Interviewer: How does a nanobody grip a stretch of loop that mixes greasy side chains, exposed backbone and an acidic group? That is the problem at this site on endonuclease VII from an unclassified Emalynvirus.

The target is: MTPTLCKCGCGKEAVSKHKGRRQAVYASRECYDRRRVKSGPRCGHDPRWHRSQKCGLCSRARRFARLYGIDPEKVLALPNPVFCLICGADFDLDHPPCLDHDHGTKRLRGWLCNRCNAGIAMFDDEPDRLMNAAEYVARSHWGTKTEVPGDTVVSPVELRRWLSVRA

The starting nanobody is: EVQLQASGGGLVQAGGSLRLSCAASRSLSDFYRLGWYRQAPGKQRELVASILLGRSTYYPDSVKGRFAISRDNAENTVYLQMNSLKPEDTAVYYCNTSLTPTEEFWGQGTQVTVSS

Predicted complex (target, then binder):
Amino acid sequence: MTPTLCKCGCGKEAVSKHKGRRQAVYASRECYDRRRVKSGPRCGHDPRWHRSQKCGLCSRARRFARLYGIDPEKVLALPNPVFCLICGADFDLDHPPCLDHDHGTKRLRGWLCNRCNAGIAMFDDEPDRLMNAAEYVARSHWGTKTEVPGDTVVSPVELRRWLSVRA
Amino acid sequence: EVQLQASGGGLVQAGGSLRLSCAASRSLSDFYRLGWYRQAPGKQRELVASILLGRSTYYPDSVKGRFAISRDNAENTVYLQMNSLKPEDTAVYYCNTSLTPTEEFWGQGTQVTVSS
Repeated sequence: MTPTLCKCGCGKEAVSKHKGRRQAVYASRECYDRRRVKSGPRCGHDPRWHRSQKCGLCSRARRFARLYGIDPEKVLALPNPVFCLICGADFDLDHPPCLDHDHGTKRLRGWLCNRCNAGIAMFDDEPDRLMNAAEYVARSHWGTKTEVPGDTVVSPVELRRWLSVRA
Repeated sequence: EVQLQASGGGLVQAGGSLRLSCAASRSLSDFYRLGWYRQAPGKQRELVASILLGRSTYYPDSVKGRFAISRDNAENTVYLQMNSLKPEDTAVYYCNTSLTPTEEFWGQGTQVTVSS
């Protein structure tokens, strides 16, 4: 007697879903689905990027390389993107990565989501401006008129706005 | 390397709360991202909360406002506070850390079951 094990590698016995004409291959629908996903493209990227025999991440990388005149092998050699390096959100086919690079040096910086990539571009990729924006947002709520520097002469309207924005 | 110990799962009625814990074998400040994932039967594993660089949090819309990730650096422990639980939150929950953007570590899962 030789038990037929599930092809997915789980160690369970395979179970036939049809008449005895077909050889049992998988222990469950879940096992079959896992195996089918693993039979996609051989690029080594996470199966979540695969549809049939194509990899969406490979396609993006090659398109990006062509668009910016970068060696495709360098783009494909980057680590597999899992999450946005700024916001920490996971990538998938519905939330694909954008490849970010330094326009001056052509150095690849990493993978960002579309929102974070667009966001840093709105600040011209300038670290100091980004730091200023972060400090602006993080300031405590203004609510006192006593936060104005001592001898400074300001209008009441400007003062309230300054304390709110700078707090 | 890195070892992660997740705990705190259990059975809870809809509308209830649970807090999951994940103890790490090294300082939490060493990690680029700390996160919680869940996987329901027959579904793909999905991220439900993360902290990036010790400060930026992320939540998908399905749990935003109900779940909160936090950490205790002194205890090297990451938490997931889950409020207003729904039957669709039933899953095995895993903690995950990324030492670098490409070097991930996974804890054992803890079962959360939300009954209606």

Designer: It needs both nonpolar contact and well-placed polar partners. All structures and binding changes here are computed, not measured. Numbering runs sequentially along each chain, without an antibody scheme. Each design is compared with its parent, the best so far.

Interviewer: What about R33Y, S56T and E104D?

Designer: Binder Arg33 touches target Phe83, hydrogen-bonds to the Gly88 backbone and forms a salt bridge with Asp90. Binder Ser56 grazes target Ile86 and Cys87; binder Glu104 meets target Val82. Computed binding falls sharply, with no reliable pose. Losing the charge pair is a plausible cause.

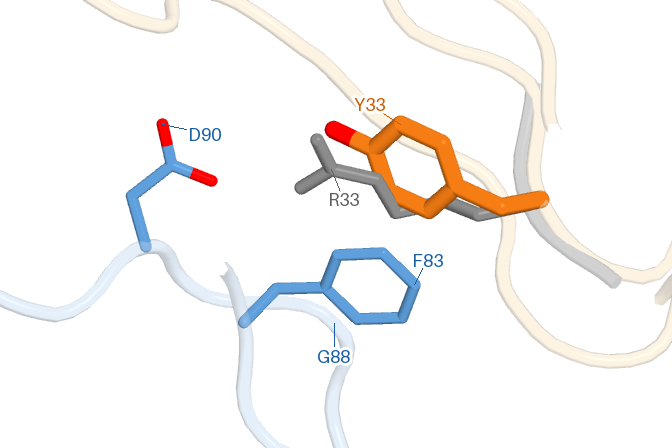
R33Y overlaid on the parent's pose near target Phe83, Gly88 and Asp90, with the old side chain gray, the new orange and target residues blue. Only one of the repeated predictions is pictured each time, with dashes for its possible hydrogen bonds; the text follows the consensus of the predictions, so the two can differ.

Interviewer: And R33Y with S50H and L52Y?

Designer: In CDR2, Ser50 hydrogen-bonds to the target's Gly88 backbone, while Leu52 lies against its Phe83 and Ile86 through Gly88. The design is strongly disfavored and has no dependable pose. Added bulk may compound the missing salt bridge.

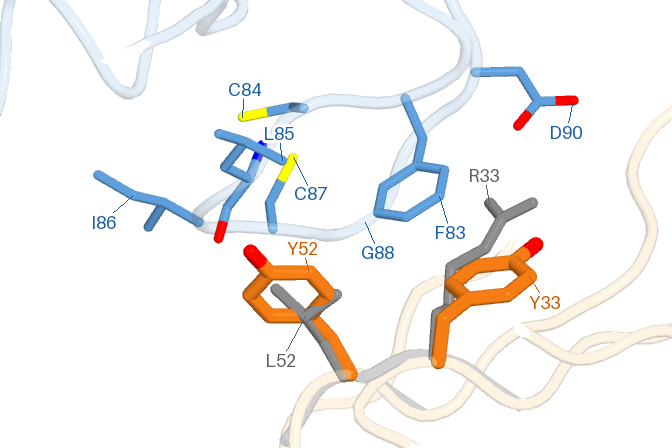
L52Y and R33Y overlaid on the parent's pose beside target Phe83 through Gly88 and Asp90.

Interviewer: What do S29I and L52V do?

Designer: Binder Ser29 has no steady contact, and Leu52 sits as described. The pair is predicted to be beneficial and becomes the parent. Ile29 makes no steady contact either, Val52 only brushes target Leu85 through Gly88, and the binder shifts, loosening Glu104 from target Val82. A shorter side chain may let it settle better.

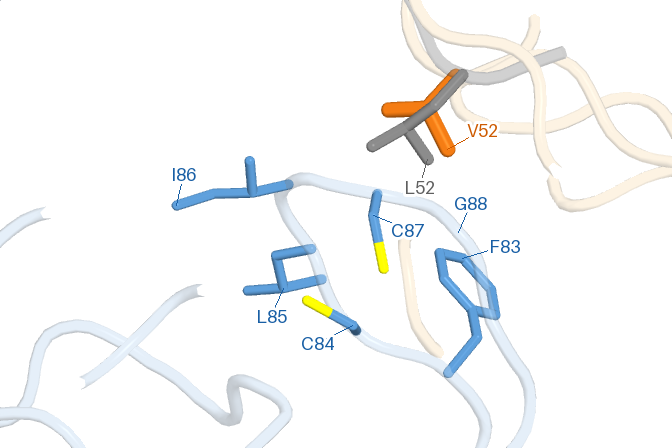
L52V beside target Phe83 through Gly88.

Interviewer: How about T100E and T102F in CDR3?

Designer: Thr100 has no regular partner, and Thr102 touches target Pro79. The prediction is neutral, so the parent stays. Despite a shifted pose, Glu100 finds no partner and Phe102 still meets just Pro79.

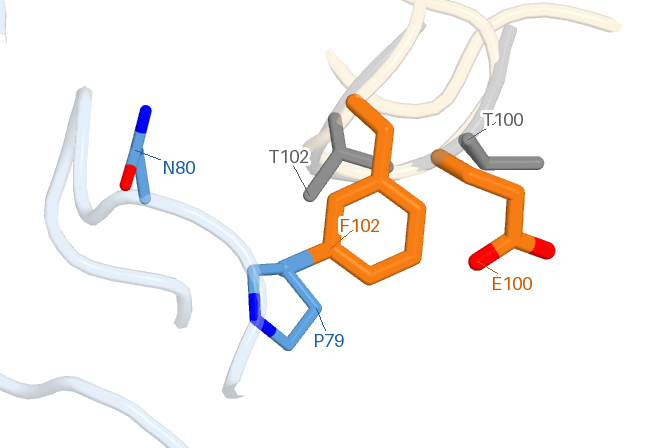
T102F and T100E near target Pro79 and Asn80.

Interviewer: R33Q with P101E?

Designer: Binder Arg33 pairs with target Asp90, and binder Pro101 rests on target Leu85. The modelled interaction gets much weaker, leaving no trustworthy pose. Glutamine cannot replace the charge, and glutamate probably suits a greasy neighbor poorly.

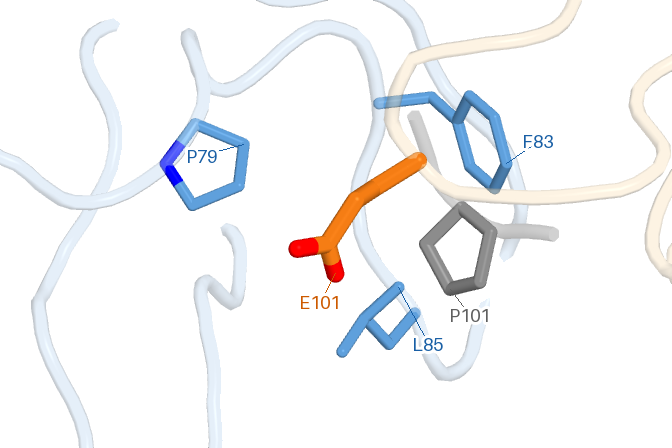
P101E overlaid on the parent's pose near target Pro79, Phe83 and Leu85.

Interviewer: Suppose V52L accompanies T102F.

Designer: Binder Val52 skims the target loop, and Thr102 meets target Pro79. Computed binding goes down. Leu52 regains its old contacts, as does Glu104, and Phe102 stays on Pro79, but the shifted binder loses Ser50's bond to target Gly88. Extra packing may come at the cost of that bond.

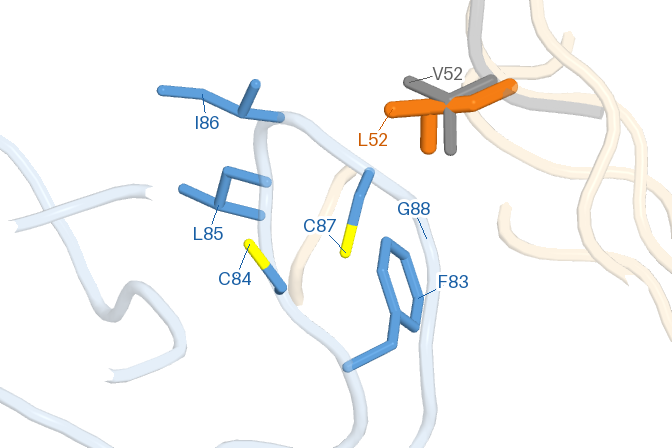
V52L against target Phe83 through Gly88.

Interviewer: What about Y32F and Y58S?

Designer: Tyr32, in CDR1, lies against target Phe83 and Leu85 and hydrogen-bonds to the Leu85 backbone. Tyr58, in CDR2, covers target Ala89. The pair is predicted to be highly deleterious, and no convincing pose emerges. Either the lost hydroxyl at 32 or the lost ring at 58 could be responsible.

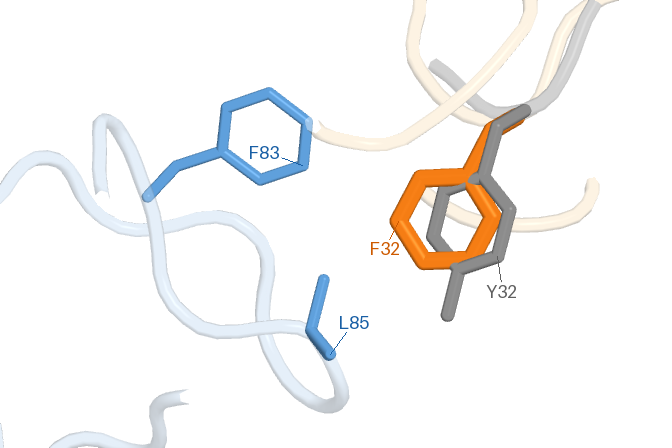
Y32F beside target Phe83 and Leu85.

Interviewer: And S56G, P101I and T102I?

Designer: Binder Ser56 grazes target Ile86 and Cys87, while Pro101 and Thr102 touch target Leu85 and Pro79, respectively. These changes are predicted to diminish binding greatly. With no credible pose, contacts cannot explain why.

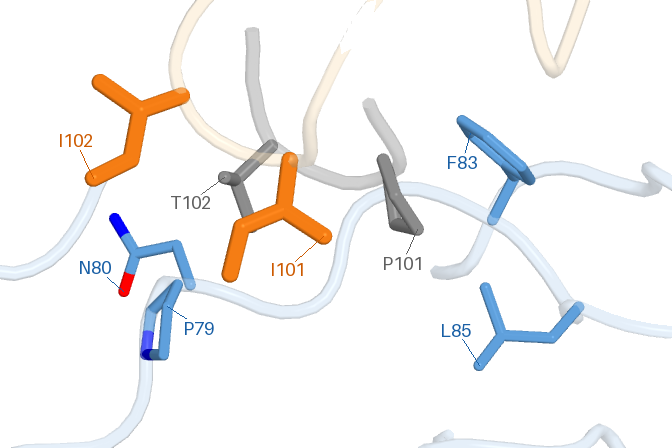
P101I and T102I overlaid on the parent's pose near target Pro79, Asn80, Phe83 and Leu85.

Interviewer: Y32S with S50P?

Designer: Both binder residues hydrogen-bond to target backbone, at Leu85 and Gly88. The calculation disfavors the design and leaves its pose uncertain. Serine probably lacks tyrosine's reach, and proline cannot donate a hydrogen bond.

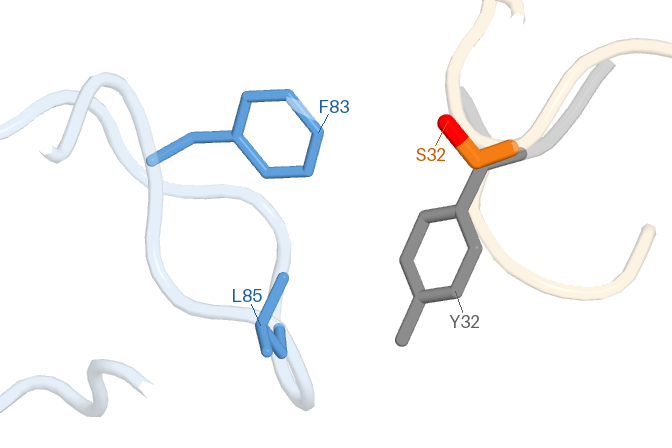
Y32S overlaid on the parent's pose near target Phe83 and Leu85.

Interviewer: What happens with Y32A and Y58N?

Designer: These tyrosines cover target Phe83, Leu85 and Ala89. The modelled interaction gets weaker. Both replacements make only glancing contact, and the backbone bonds from binder positions 32 and 50 vanish. In the shifted pose, binder Val52 meets target Gly88, Leu53 meets target Leu85, and Pro101 bonds backbone to backbone with target Val82, apparently without compensating.

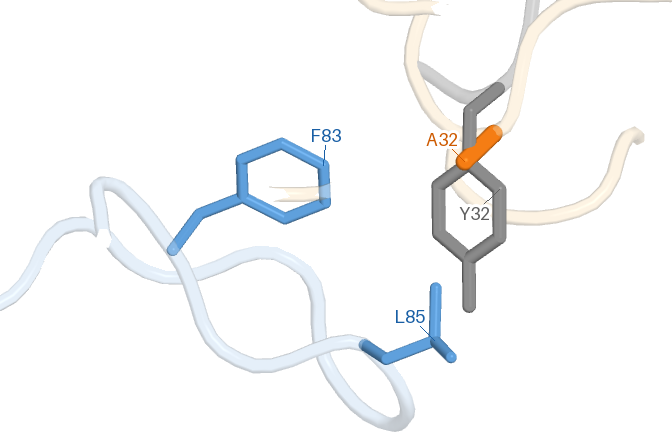
Y32A near target Phe83 and Leu85.

Interviewer: S50T and Y58P?

Designer: Binder Ser50 and Tyr58 hold target Gly88 and Ala89. Computed binding drops steeply, with no settled pose. Threonine's methyl might crowd the loop, or proline might distort the binder's backbone.

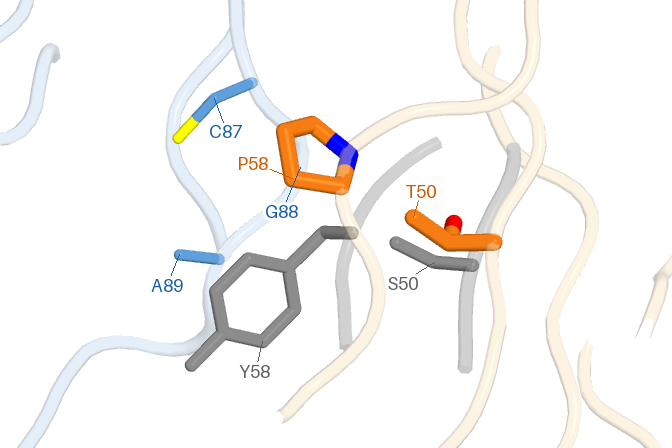
S50T and Y58P by target Cys87, Gly88 and Ala89.

Interviewer: Take Y32G, S50P and T102M.

Designer: The original residues engage target Phe83 and Leu85, Gly88, and Pro79, respectively. The combination is heavily disfavored and cannot be placed reliably. Removing both backbone-binding side chains is the likely problem.

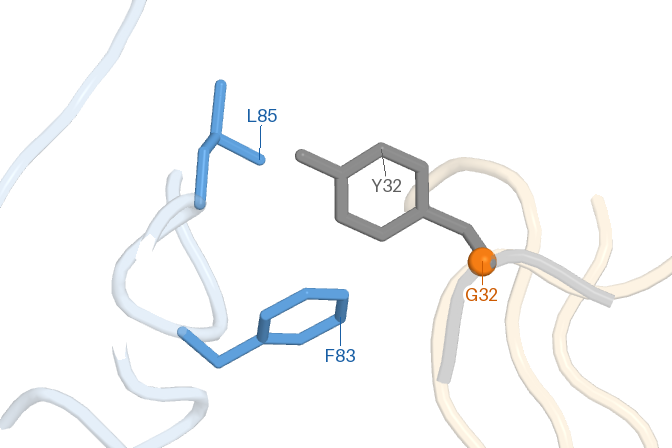
Y32G overlaid on the parent's pose beside target Phe83 and Leu85.

Interviewer: What about Y58F, P101N and T102F?

Designer: In the parent these touch target Ala89, Leu85 and Pro79, respectively. The changes are predicted to boost binding, and all carry forward. Binder Phe58 keeps its contact and Asn101 brushes target Pro79, while Phe102 now nestles among target Pro79 through Phe83, Leu85 and Trp111. Phe102 did not reach this largely nonpolar patch earlier, so replacing rigid Pro101 may let it in.

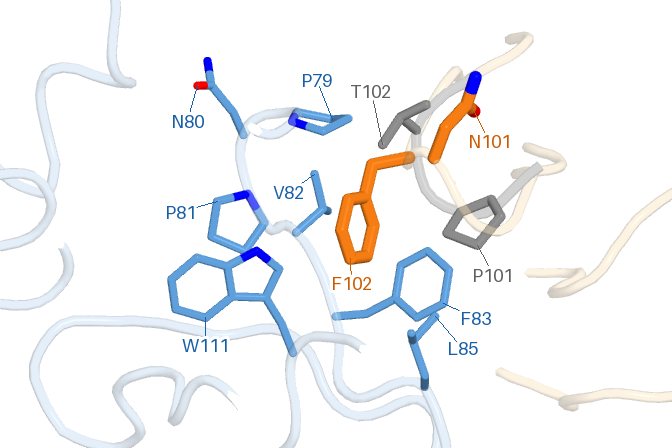
T102F and P101N among target Pro79 through Phe83, Leu85 and Trp111.

Interviewer: And Y32I with F102D?

Designer: Binder Tyr32 bonds to target Leu85, and Phe102 fills that patch. The pair is predicted to be deleterious. Ile32 retains only target Phe83; Asp102 touches target Pro79 and Asn80, bonding to the latter's backbone. The binder shifts, pressing Val52 onto target Gly88 and bonding Asn101 to the target's Phe83 backbone. These gains seem too small to replace the rings.

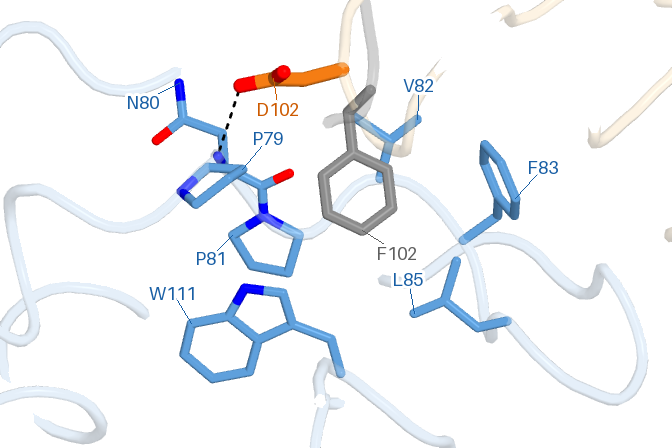
F102D near target Pro79 through Phe83, Leu85 and Trp111.

Interviewer: How do R33K and T100S fare?

Designer: Binder Arg33 engages target Phe83, Gly88 and Asp90, while Thr100 now grazes target Leu85. Computed binding declines. Ser100 behaves similarly, and Phe58 gains contact with target Gly88. Lys33 keeps Phe83 and the salt bridge but loses the Gly88 bond, suggesting that charge alone is insufficient.

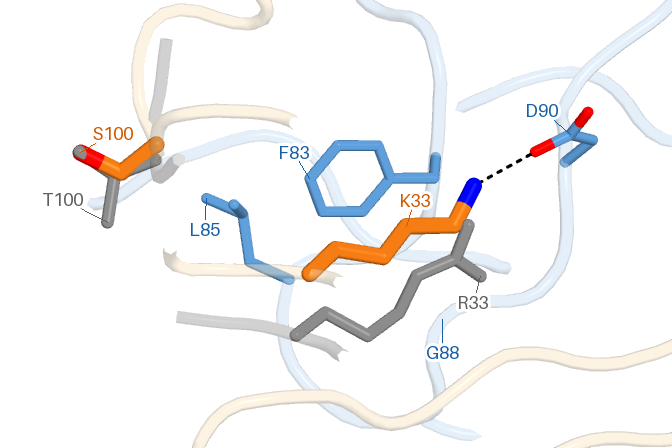
R33K and T100S near target Phe83, Leu85, Gly88 and Asp90.

Interviewer: T100E with E104Q?

Designer: Binder Thr100 and Glu104 lightly touch target Leu85 and Val82. The modelled interaction gets stronger, making this the parent. Gln104 still brushes Val82, Glu100 now lies against target Arg166, and binder Arg55 meets target Trp162. Opposite charges may help, though no salt bridge appears, and Glu100 found no partner in an earlier setting.

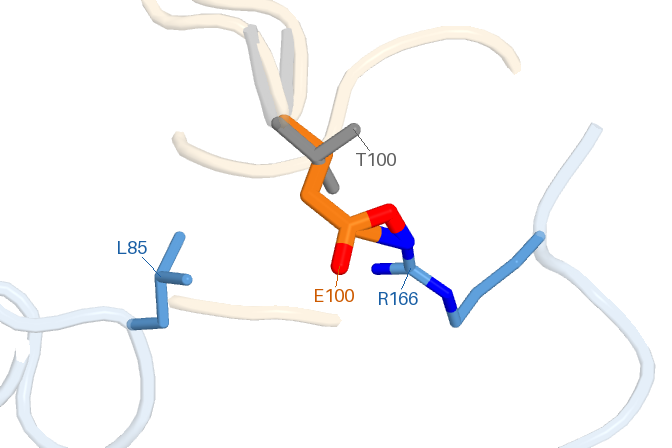
T100E near target Leu85 and Arg166, with the old binder overlaid on the new pose.

Interviewer: What about R33I, S98F and Q104I?

Designer: Binder Arg33 pairs with target Asp90, Ser98 touches target Phe83, and Gln104 skims target Val82. Predicted binding plunges, with no clear pose. Isoleucine cannot supply arginine's polar bonds, and Phe98 may be too bulky.

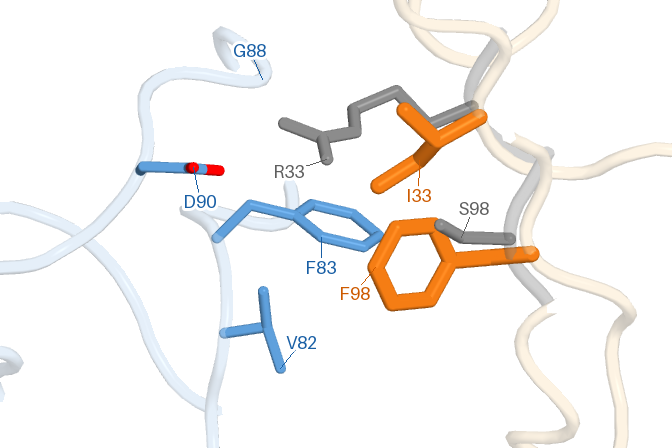
R33I and S98F overlaid on the parent's pose near target Val82, Phe83, Gly88 and Asp90.

Interviewer: And F58Y with N101M?

Designer: Binder Phe58 covers target Ala89, and Asn101 grazes target Pro79. The calculation disfavors the pair. Tyr58 keeps its contact and Met101 sits more firmly on Pro79, so the contacts do not explain the decline.

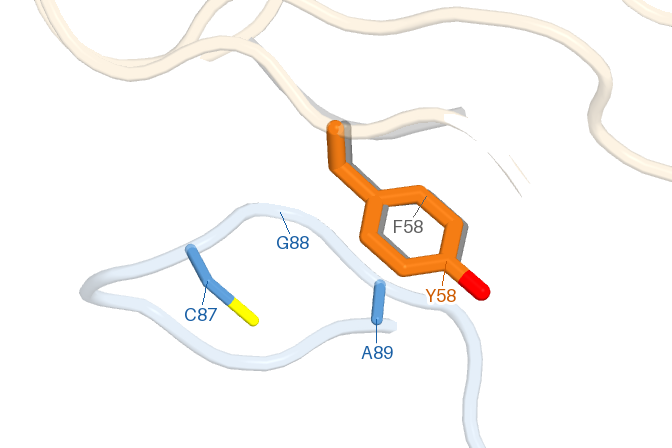
F58Y beside target Cys87, Gly88 and Ala89.

Interviewer: Which design comes out best?

Designer: The one carrying S29I, L52V, Y58F, T100E, P101N, T102F and E104Q. It is predicted to bind far better than the start, with moderate confidence in the interface.

Its sequence is: EVQLQASGGGLVQAGGSLRLSCAASRSLIDFYRLGWYRQAPGKQRELVASIVLGRSTFYPDSVKGRFAISRDNAENTVYLQMNSLKPEDTAVYYCNTSLENFEQFWGQGTQVTVSS

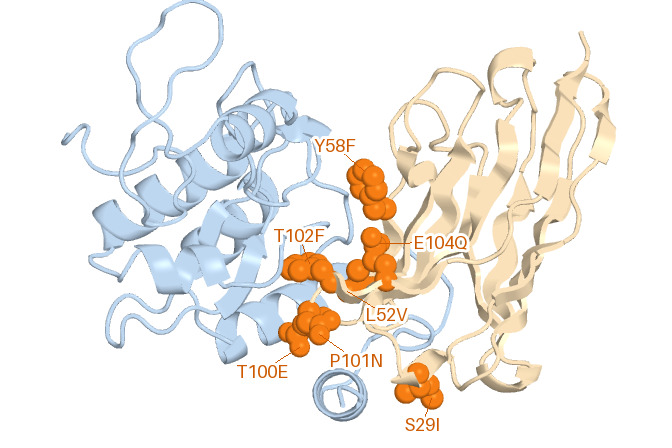
The final complex, with the target pale blue, the binder pale orange and side chains that differ from the start as orange spheres.

Interviewer: So what does this target want?

Designer: The predictions favor binder Arg33 pairing with target Asp90, supported by framework Tyr37 and Leu47. They favor hydrogen bonds to the target's backbone: Tyr32 to Leu85, Arg33 and Ser50 to Gly88, and Ser56 to Ile86. Around that core they prefer compact valine at binder position 52, a ring at 58 over target Ala89, and Phe102, alongside Asn101, in the patch by target Trp111. Binder Glu100 and Arg55 extend the interface to target Arg166 and Trp162.

Changes come in groups, so individual credit is uncertain. Still, the calculations argue against replacing Tyr32, Arg33 or Ser50, even conservatively, enlarging position 52, or giving up the rings at 58 and 102.